# A nanobody against a bacterial sulfotransferase family protein

Target, a sulfotransferase family protein from Bacteria: MSDLGTRPKILALWSAPRSRSTAFFRMMCERGDFQVLHEPFSYLAEFGQVEVDGEQRRTEADVLAAMRTTAGRSPLFFKDTTDERYPGVLADRRFLGEDAAHTFIIRHPAETIASYHAVNPDVRRHQIGFEAQYELFQAAWEATGRTPVVIDGNDLVERPEAVVEAYARATGIPYLEKALSWQPESRKEWRPSERWHSDVSTSSGFTAERRKHDVDVASHPVLGGYLEHHLPFYEKLRAHRLAV

Starting binder, a nanobody: QVQLVESGGGSVQAGGSLRLSCAASGQTSSLLILGWFRQAPGKEREGVAALLTIAGNPYYADSVKGRFTVSLDNAKNTVYLQMNSLKPEDTALYYCAASSLWFRPWTRPSQYSYWGQGTQVTVSA

The two are predicted to dock like this:
Amino acid sequence: MSDLGTRPKILALWSAPRSRSTAFFRMMCERGDFQVLHEPFSYLAEFGQVEVDGEQRRTEADVLAAMRTTAGRSPLFFKDTTDERYPGVLADRRFLGEDAAHTFIIRHPAETIASYHAVNPDVRRHQIGFEAQYELFQAAWEATGRTPVVIDGNDLVERPEAVVEAYARATGIPYLEKALSWQPESRKEWRPSERWHSDVSTSSGFTAERRKHDVDVASHPVLGGYLEHHLPFYEKLRAHRLAV
Amino acid sequence: QVQLVESGGGSVQAGGSLRLSCAASGQTSSLLILGWFRQAPGKEREGVAALLTIAGNPYYADSVKGRFTVSLDNAKNTVYLQMNSLKPEDTALYYCAASSLWFRPWTRPSQYSYWGQGTQVTVSA
Repeated sequence: MSDLGTRPKILALWSAPRSRSTAFFRMMCERGDFQVLHEPFSYLAEFGQVEVDGEQRRTEADVLAAMRTTAGRSPLFFKDTTDERYPGVLADRRFLGEDAAHTFIIRHPAETIASYHAVNPDVRRHQIGFEAQYELFQAAWEATGRTPVVIDGNDLVERPEAVVEAYARATGIPYLEKALSWQPESRKEWRPSERWHSDVSTSSGFTAERRKHDVDVASHPVLGGYLEHHLPFYEKLRAHRLAV
Repeated sequence: QVQLVESGGGSVQAGGSLRLSCAASGQTSSLLILGWFRQAPGKEREGVAALLTIAGNPYYADSVKGRFTVSLDNAKNTVYLQMNSLKPEDTALYYCAASSLWFRPWTRPSQYSYWGQGTQVTVSA
């Protein structure tokens, strides 16, 4: 990673599914100083190909190469989910340690499991994503010798200015207050979201897709096991979260 | 790889309404922004409205704010432009556009990888 007064050419945000990474993604879209790409590795894993920079890419190595080319023109931000393990990313030591700053967003697994189960009742244990997220965190730490940045998704929603300012300081990007106020309607406007089925909840006030999750994850016969498996990984990540 | 097909254009009196549709087909899952552009005779293609497929935040040109609404139906892979209080100045060929890479400003045609053929909107005085 270049650290002598230069911002990263590639900035990555890695999230277990349902950890409020969409709010952060929206802020990055409003900044104007980053090209933005949504979940290229997760899409590649799901569909066998993903478009990056106008061409279809069919391997993680091809996506990584395309990102480097794209970032050569202007800084690139992407977010992705760790509902899958990405062996090509994990094997690319230069990407882990030099080409990109790797950052992480977390939310308590009891909340993320409940949210994920509500949209996909067939969710499987590994897809909860904290084990793969922690593996990537460790790989980035090993490659750079520095603790990767971790932010708490609930802190982001509750204290967005403080979290984003701390994130900006830690990653070497400018704090751009205007990107936090992308429009009143964008924070609350999609509540009549019957027409908005691309929905991923973007605020704590969102209601049309966000039903009360009546399931008690801890006592659920299957989901309780998911929680038990992922909680230690979450706690290891949380120990490094930015204080706000 | 991605095809965009517009429909819903036509002729209408000033003050009237039209709804344009843009159906997307092919490899649409990675599309991040969907937008509407228009080109009046003798003018450059200009941005009208756009929508991020994630979280649904719309963008509008100042000339159409409050009159036009962009929306997306993910189940049908269709983006809509509801045009109310139409004016003769809105007469143009309207294009749907899409991209998997986002960069501000949303109004640059060169940012969009895929384009429809256009649908004509004519507003009589």

Residues are numbered sequentially along each chain. Every structure and every outcome below is a computed prediction; none comes from a binding experiment.

## The site

The target offers a mixed surface. Its nonpolar part includes Phe25, Cys29, Val36, Leu37 and Phe47. Around this lie charged and polar groups: Arg26, Glu30, Glu51, Tyr43 and the backbone of Gly54.

The starting nanobody meets this surface with all three of its variable loops. In the first (CDR1), Leu32 packs on the target's Phe25, while Ser29 and Ser30 lie near Phe47 and Tyr43. In the second (CDR2), Ile54 covers Phe25 and His38, and Asn57 hydrogen-bonds to Arg26. In the third (CDR3), Trp102 packs on Cys29 and Val36, Arg104 forms a salt bridge with Glu30, and Tyr114 hydrogen-bonds to Glu51.

Each trial below changes two binder residues in the working design, the best-ranked version so far.

## Trial 1: isoleucine for Asn57, tyrosine for Phe103

The first change puts isoleucine in place of Asn57, the CDR2 residue that hydrogen-bonds to the target's Arg26. The second puts tyrosine in place of Phe103, which packs in CDR3 against the target's Phe34, Gln35 and Ser74.

The predicted effect of the pair on binding is strongly negative, and the starting design remains the working design. The model finds no reliable placement for the variant, so its contacts cannot be read. One possible reason is that isoleucine sets a nonpolar side chain beside a charged arginine, but the trial does not separate the two changes.

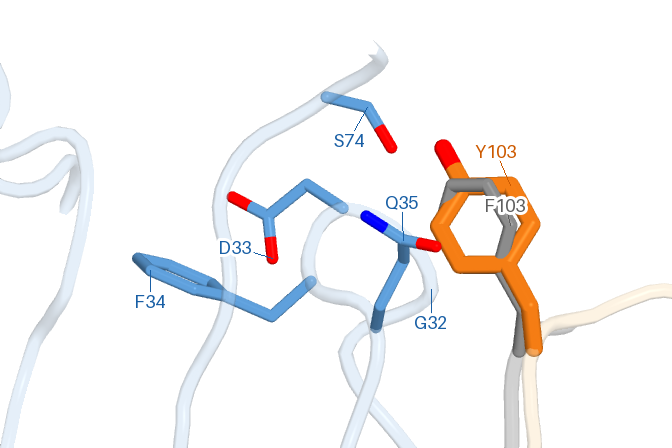
Tyrosine (orange) in place of the binder's Phe103 (gray), with the target's Phe34, Gln35 and Ser74 among the residues in blue. In every panel, a dashed line is a polar contact in that particular model; a bond that most other predictions lack is treated as absent in the text.

## Trial 2: phenylalanine for Leu51, tryptophan for Arg104

Leu51, in CDR2, has no steady contact with the target; phenylalanine replaces it. Tryptophan replaces Arg104, the CDR3 residue that forms a salt bridge with the target's Glu30 and packs on Gly32.

After these changes, the predicted affinity for the target is much lower, and the working design stands. No dependable pose emerges. Tryptophan carries no charge and cannot replace the salt bridge to Glu30, which may account for part of the loss. The share due to Leu51 is unknown.

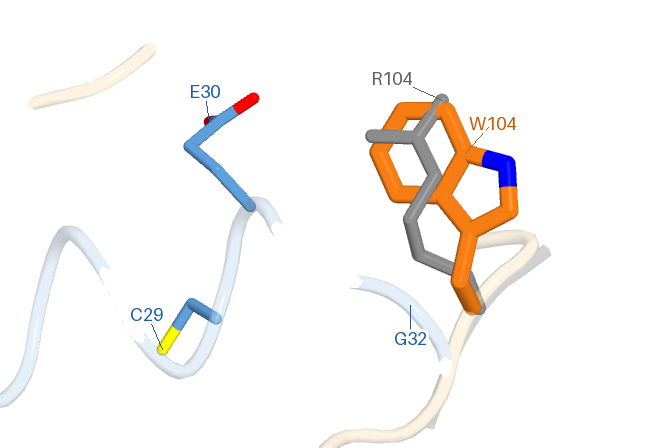
Tryptophan in place of the binder's Arg104, shown with the target's Cys29, Glu30 and Gly32.

## Trial 3: leucine for Ala55, threonine for Pro58

Both changes fall in CDR2. Leucine replaces Ala55, which packs on the target's Arg26, and threonine replaces Pro58, which only grazes Gln183.

The thing to know about this pair is that it is predicted to strengthen the interaction with the target. Both changes enter the working design. Leu55 now reaches Phe25 and Cys29 as well as Arg26, while Thr58 has no steady contact. The pose also shifts: the backbone of Ser100 hydrogen-bonds to Glu51, and the side chain of Ser113 to the backbone of Gly54. The larger nonpolar side chain at 55 probably helps by covering more of the nonpolar surface.

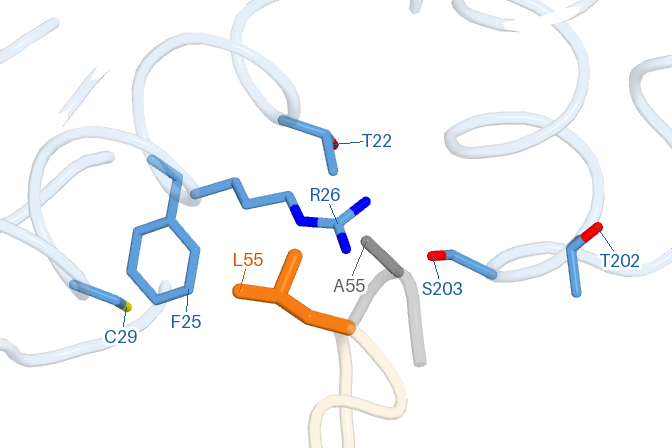
Leucine in place of the binder's Ala55, near the target's Phe25, Arg26 and Cys29.

## Trial 4: valine for Ser29, asparagine for Ser30

These neighbors sit in CDR1. Valine replaces Ser29, which packs on the target's Phe47, and asparagine replaces Ser30, which packs on Tyr43.

The effect of the two changes on binding is predicted to be neutral, so they are not carried forward. Val29 stays on Phe47. Asn30 adds contacts with Val50 and Glu51, including a hydrogen bond to the backbone of Glu51. Elsewhere, Leu32 loses its packing on Val36, and Ser113 loses its hydrogen bond to Gly54. Gains and losses may simply offset each other.

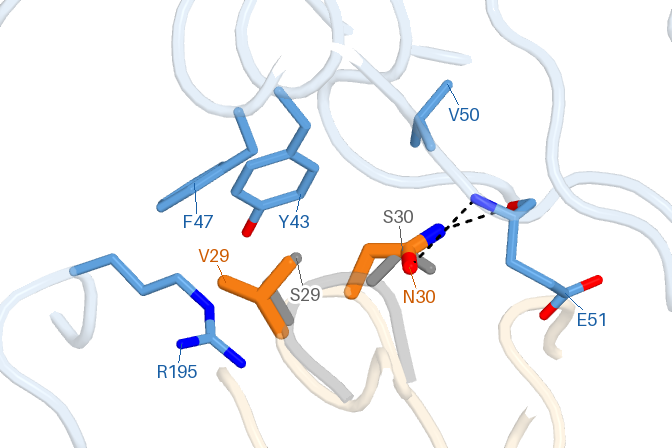
Valine in place of Ser29 and asparagine in place of Ser30 on the binder, facing the target's Tyr43, Phe47, Val50 and Glu51.

## Trial 5: glycine for Ser99, valine for Leu101

In CDR3, glycine replaces Ser99, which barely reaches the target's Glu51. Valine replaces Leu101, which packs on Gln35, Leu37 and Thr70.

After these changes, the predicted affinity for the target is about the same, and the working design is kept. Val101 holds on to Gln35 and Thr70 and meets Asp53, but no longer packs on Leu37. Ser100 exchanges its backbone hydrogen bond to Glu51 for a side-chain one to the backbone of Asp53. Valine is still nonpolar, which may be why the shorter side chain is tolerated.

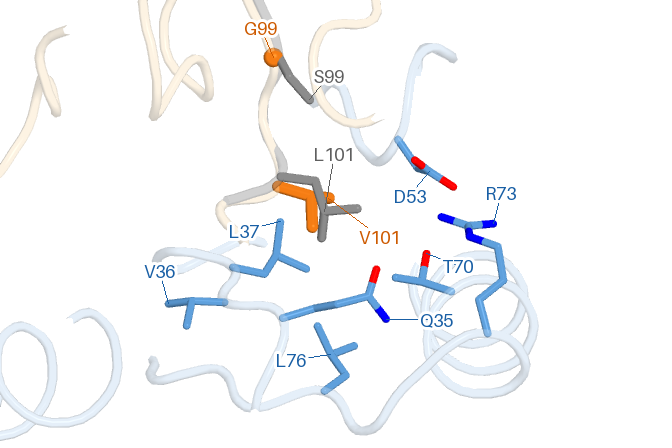
Glycine in place of Ser99 and valine in place of Leu101 on the binder, with the target's Gln35, Leu37, Asp53 and Thr70.

## Trial 6: leucine for Ile54, aspartate for Ser100

Leucine replaces Ile54, a CDR2 residue that packs on the target's His38 and hydrogen-bonds through its backbone to Ser203. Aspartate replaces Ser100 in CDR3, which packs on Glu51 and hydrogen-bonds to it through both backbone and side chain.

The thing to know about this pair is that it is predicted to weaken the interaction with the target severely. The working design is unchanged. The variant has no trustworthy pose. Aspartate brings a negative charge close to the negative Glu51, so repulsion is a likely contributor, though the leucine change is not tested alone.

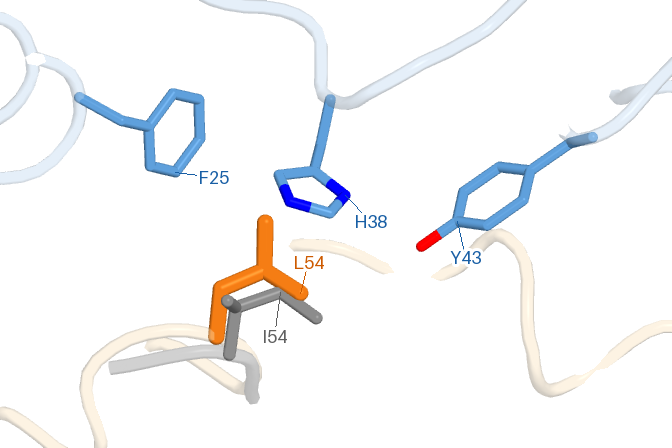
Leucine in place of the binder's Ile54, laid onto the earlier design's pose beside the target's Phe25, His38 and Tyr43.

## Trial 7: phenylalanine for Ser29, asparagine for Leu52

Phenylalanine replaces Ser29 in CDR1, which packs on the target's Phe47. Asparagine replaces Leu52 in CDR2, which only brushes Cys29.

The effect of these changes on binding is predicted to be positive, and both join the working design. Phe29 remains on Phe47, and Asn52 makes only light contact with Phe25, Cys29 and Trp190. As the pose shifts, the binder's Ala24, Thr28 and Leu34 come to rest on Trp196, while Ser100 loses hydrogen bonds to Glu51. The added aromatic surface against Phe47 is a plausible source of the gain, but the shift and the second change may contribute.

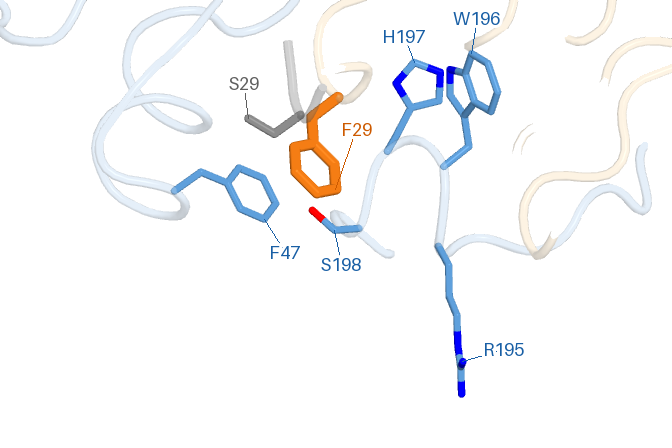
Phenylalanine in place of the binder's Ser29, near the target's Phe47 and Trp196.

## Trial 8: phenylalanine for Leu32, histidine for Trp102

Phenylalanine replaces Leu32 in CDR1, which packs on the target's Phe25, Val36 and His38. Histidine replaces Trp102 in CDR3, which packs on Cys29 and Val36, hydrogen-bonds through its side chain to the backbone of Cys29, and pairs backbone to backbone with Val36.

After these changes, the predicted affinity for the target is far lower; neither is kept. Phe32 loses Val36. His102 keeps the backbone pairing and some packing on Cys29, but loses the side-chain hydrogen bond and its packing on Val36. Histidine is smaller and more polar than tryptophan, which probably suits this nonpolar patch less well.

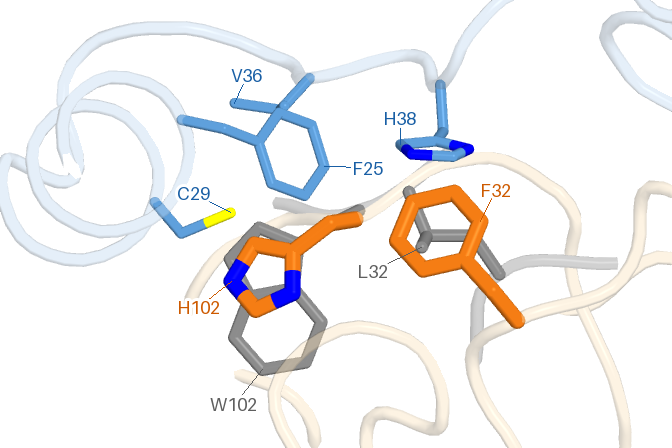
Phenylalanine in place of Leu32 and histidine in place of Trp102 on the binder, with the target's Phe25, Cys29, Val36 and His38.

## Trial 9: leucine for Ile33, threonine for Asn57

Leucine replaces Ile33, a CDR1 residue without steady contact with the target. Threonine replaces Asn57 in CDR2, which hydrogen-bonds to Arg26.

The thing to know about this pair is that it is predicted to strengthen the interaction with the target, so both changes are carried forward. Leu33 still makes no steady contact, and Thr57 only skims Arg26, without the hydrogen bond. Elsewhere, Phe29 now packs on Tyr43 and Tyr114 on Gly54. The contacts at the changed positions do not explain the gain.

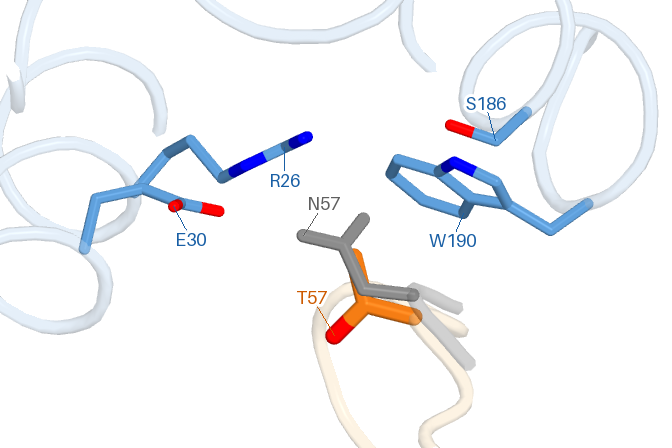
Threonine in place of the binder's Asn57, near the target's Arg26, Glu30 and Trp190.

## Trial 10: glycine for Ser30, valine for Leu55

Glycine replaces Ser30 in CDR1, which packs on the target's Tyr43 and hydrogen-bonds to the backbone of Glu51. Valine replaces Leu55 in CDR2, which packs on Phe25, Arg26, Cys29 and Trp190.

The effect of the two changes on binding is predicted to be negative, and the working design stays as it is. Gly30 barely meets Tyr43, and Val55 no longer packs on Cys29 or Trp190. A new hydrogen bond from Thr58 to Glu189 does not make up the difference. Both new side chains are smaller, and lost coverage is the likely reason.

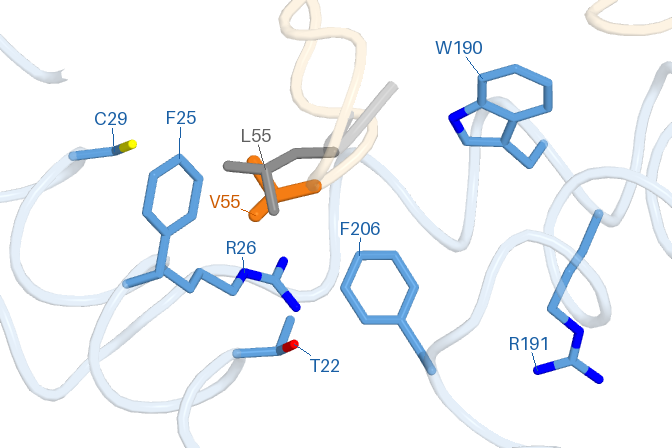
Valine in place of the binder's Leu55, with the target's Phe25, Arg26, Cys29 and Trp190.

## Trial 11: glutamine for Trp102, phenylalanine for Tyr114

Both changes are in CDR3. Glutamine replaces Trp102, which sits on the target's Cys29 and Val36 with hydrogen bonds to both. Phenylalanine replaces Tyr114, which packs on Glu51 and Gly54 and hydrogen-bonds to Glu51 and the backbone of Gly54.

After these changes, the predicted affinity for the target drops greatly, and the working design is retained. The model cannot place the variant with confidence. Glutamine lacks tryptophan's aromatic bulk and phenylalanine lacks tyrosine's hydroxyl; either loss could matter.

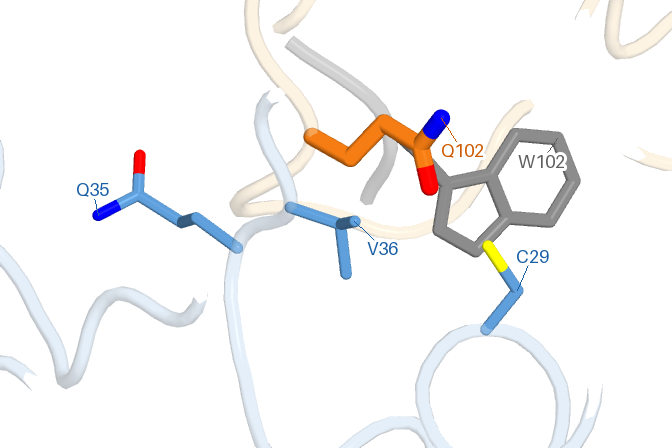
Glutamine in place of the binder's Trp102, laid onto the earlier design's pose beside the target's Cys29, Gln35 and Val36.

## Trial 12: aspartate for Asn52, tyrosine for Leu101

Aspartate replaces Asn52 in CDR2, which lightly touches the target's Cys29. Tyrosine replaces Leu101 in CDR3, which packs on Leu37 and Thr70.

The thing to know about this pair is that it is predicted to weaken the interaction with the target by a wide margin. It is set aside. There is no reliable pose to inspect. Tyrosine is bulkier and more polar than leucine and may fit poorly against Leu37, but the new charge at 52 could equally be at fault.

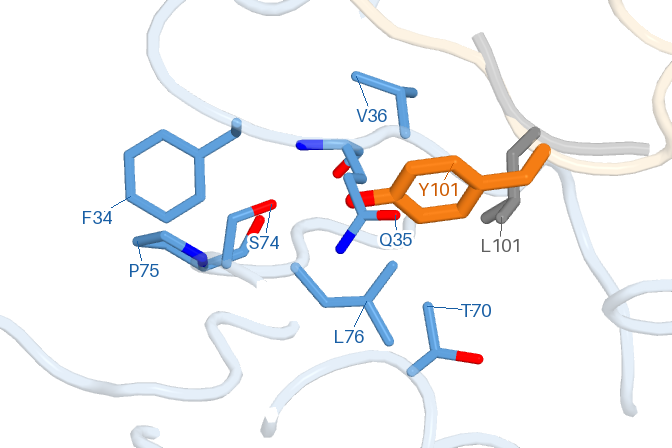
Tyrosine in place of the binder's Leu101, laid onto the earlier design's pose near the target's Gln35, Val36 and Thr70.

## Trial 13: valine for Leu32, tyrosine for Leu55

Valine replaces Leu32 in CDR1, which packs on the target's Phe25, Val36, Leu37 and His38. Tyrosine replaces Leu55 in CDR2, which packs on Phe25, Arg26, Cys29 and Trp190.

The effect of these changes on binding is predicted to be strongly negative, leaving the working design in place. Val32 only grazes Val36 and His38. Tyr55 keeps most of its packing and gains a hydrogen bond to Glu30, but loses Trp190. Ser30 also loses its hydrogen bond to Glu51. The shorter side chain at 32 probably leaves nonpolar surface uncovered.

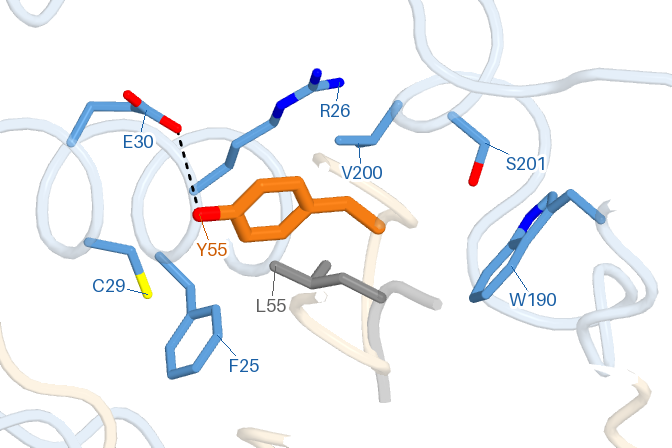
Tyrosine in place of the binder's Leu55, with the target's Phe25, Arg26, Cys29, Glu30 and Trp190.

## Trial 14: lysine for Leu32, glutamate for Ser113

Lysine replaces Leu32, still packed on the target's Phe25, Val36, Leu37 and His38. Glutamate replaces Ser113 in CDR3, whose side chain hydrogen-bonds to the backbone of Gly54.

After these changes, the predicted affinity for the target is much lower, and neither is adopted. The variant's pose is too uncertain to interpret. Lysine places a positive charge where the site offers mostly nonpolar surface, a likely penalty, although glutamate's negative charge may add its own.

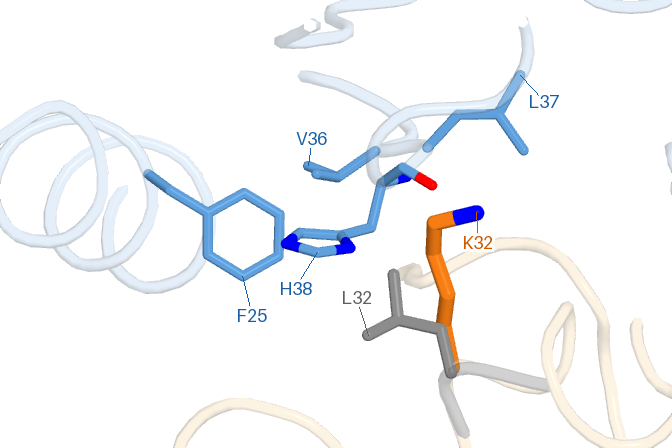
Lysine in place of the binder's Leu32, laid onto the earlier design's pose beside the target's Phe25, Val36, Leu37 and His38.

## Trial 15: isoleucine for Tyr59, threonine for Ser113

Isoleucine replaces Tyr59 in CDR2, which barely meets the target's Glu30. Threonine replaces Ser113 in CDR3, which hydrogen-bonds to the backbone of Gly54.

The thing to know about this pair is that it is predicted to leave the interaction with the target about as it was; the working design is not altered. Ile59 has no steady contact, and Thr113 only touches Gly54. Side-chain hydrogen bonds from Ser30, Ser100 and Arg104 to the target's backbone also disappear. The contacts do not explain why the ranking holds despite these losses.

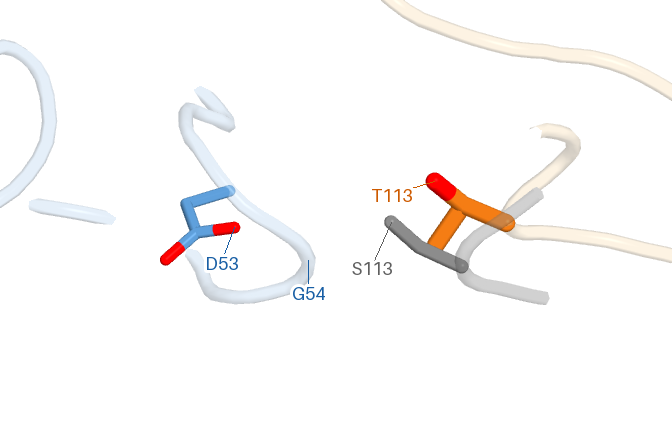
Threonine in place of the binder's Ser113, near the target's Asp53 and Gly54.

## Trial 16: tryptophan for Leu101, asparagine for Tyr114

Tryptophan replaces Leu101, which packs on the target's Leu37 and Thr70. Asparagine replaces Tyr114, which packs on Glu51 and Gly54 and hydrogen-bonds to both. Both are in CDR3.

The effect of the pair on binding is predicted to be strongly negative, and the working design is unchanged. Again no credible pose results. Tryptophan may be too large for leucine's place, while asparagine gives up tyrosine's aromatic ring; the trial cannot apportion the loss.

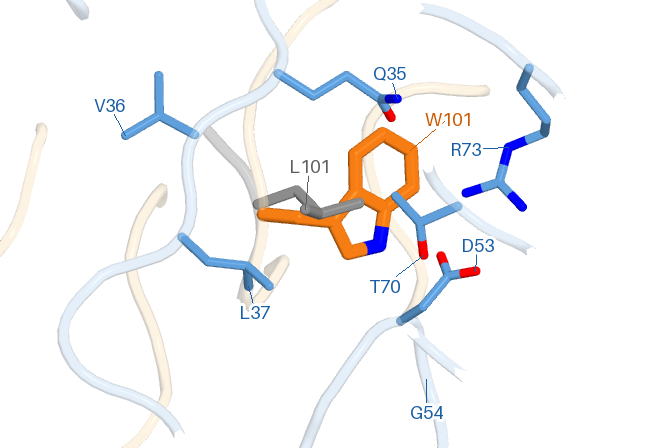
Tryptophan in place of the binder's Leu101, laid onto the earlier design's pose among the target's Leu37, Asp53, Gly54 and Thr70.

## The final design

The best-ranked design is the one reached in Trial 9. It carries Phe29, Leu33, Asn52, Leu55, Thr57 and Thr58, and is predicted to bind far better than the starting nanobody.

Final binder: QVQLVESGGGSVQAGGSLRLSCAASGQTFSLLLLGWFRQAPGKEREGVAALNTILGTTYYADSVKGRFTVSLDNAKNTVYLQMNSLKPEDTALYYCAASSLWFRPWTRPSQYSYWGQGTQVTVSA

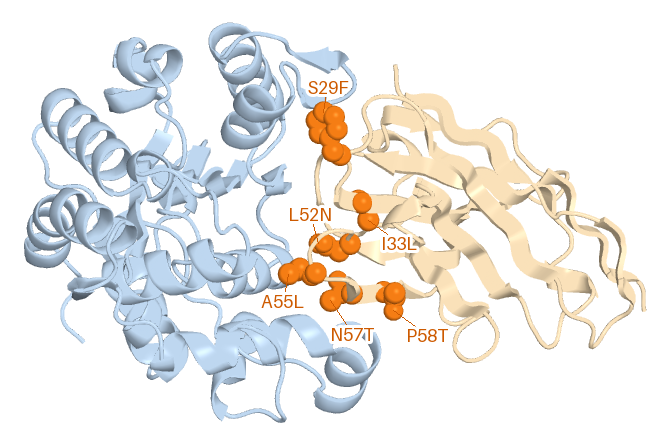
The whole final complex, with the target in pale blue, the binder in pale orange, and the side chains that differ from the start as orange spheres.

## What this target wants from a binder

The predictions favor a nonpolar center with polar contacts around it. Leucine at 32 and 55 covers the target's Phe25 and its neighbors. At 55, leucine is favored over alanine, and the trials with valine and tyrosine there both fall, though each includes a second change. At 32, phenylalanine, valine and lysine all appear in trials that fall sharply, again alongside other changes. Phenylalanine at 29 suits the surface around Phe47 and Tyr43, whereas valine there brings no gain.

In CDR3, the predictions favor keeping Trp102 on Cys29 and Val36: histidine and glutamine both appear in large losses. Position 101 seems to want a modest nonpolar side chain. Valine is tolerated there, while tyrosine and tryptophan appear only in failing pairs. Tyr114, with its ring and hydroxyl near Glu51 and Gly54, and Arg104, paired with Glu30, are best left alone, though neither is tested in isolation.

Small polar side chains suit the edges. Serine at 100 is a sensible choice beside Glu51, where an added negative charge is a risk. Position 113 accepts serine or threonine, while glutamate there belongs to a losing pair. At 57, threonine is compatible with a gain even without asparagine's hydrogen bond to Arg26, so that bond appears dispensable; isoleucine there is a poorer bet.

The general caution is to avoid charge in the nonpolar center, negative charge near Glu51, and shrinking or overfilling side chains that already fit. Because every trial changes two residues, single changes at these positions would be the clearest next test.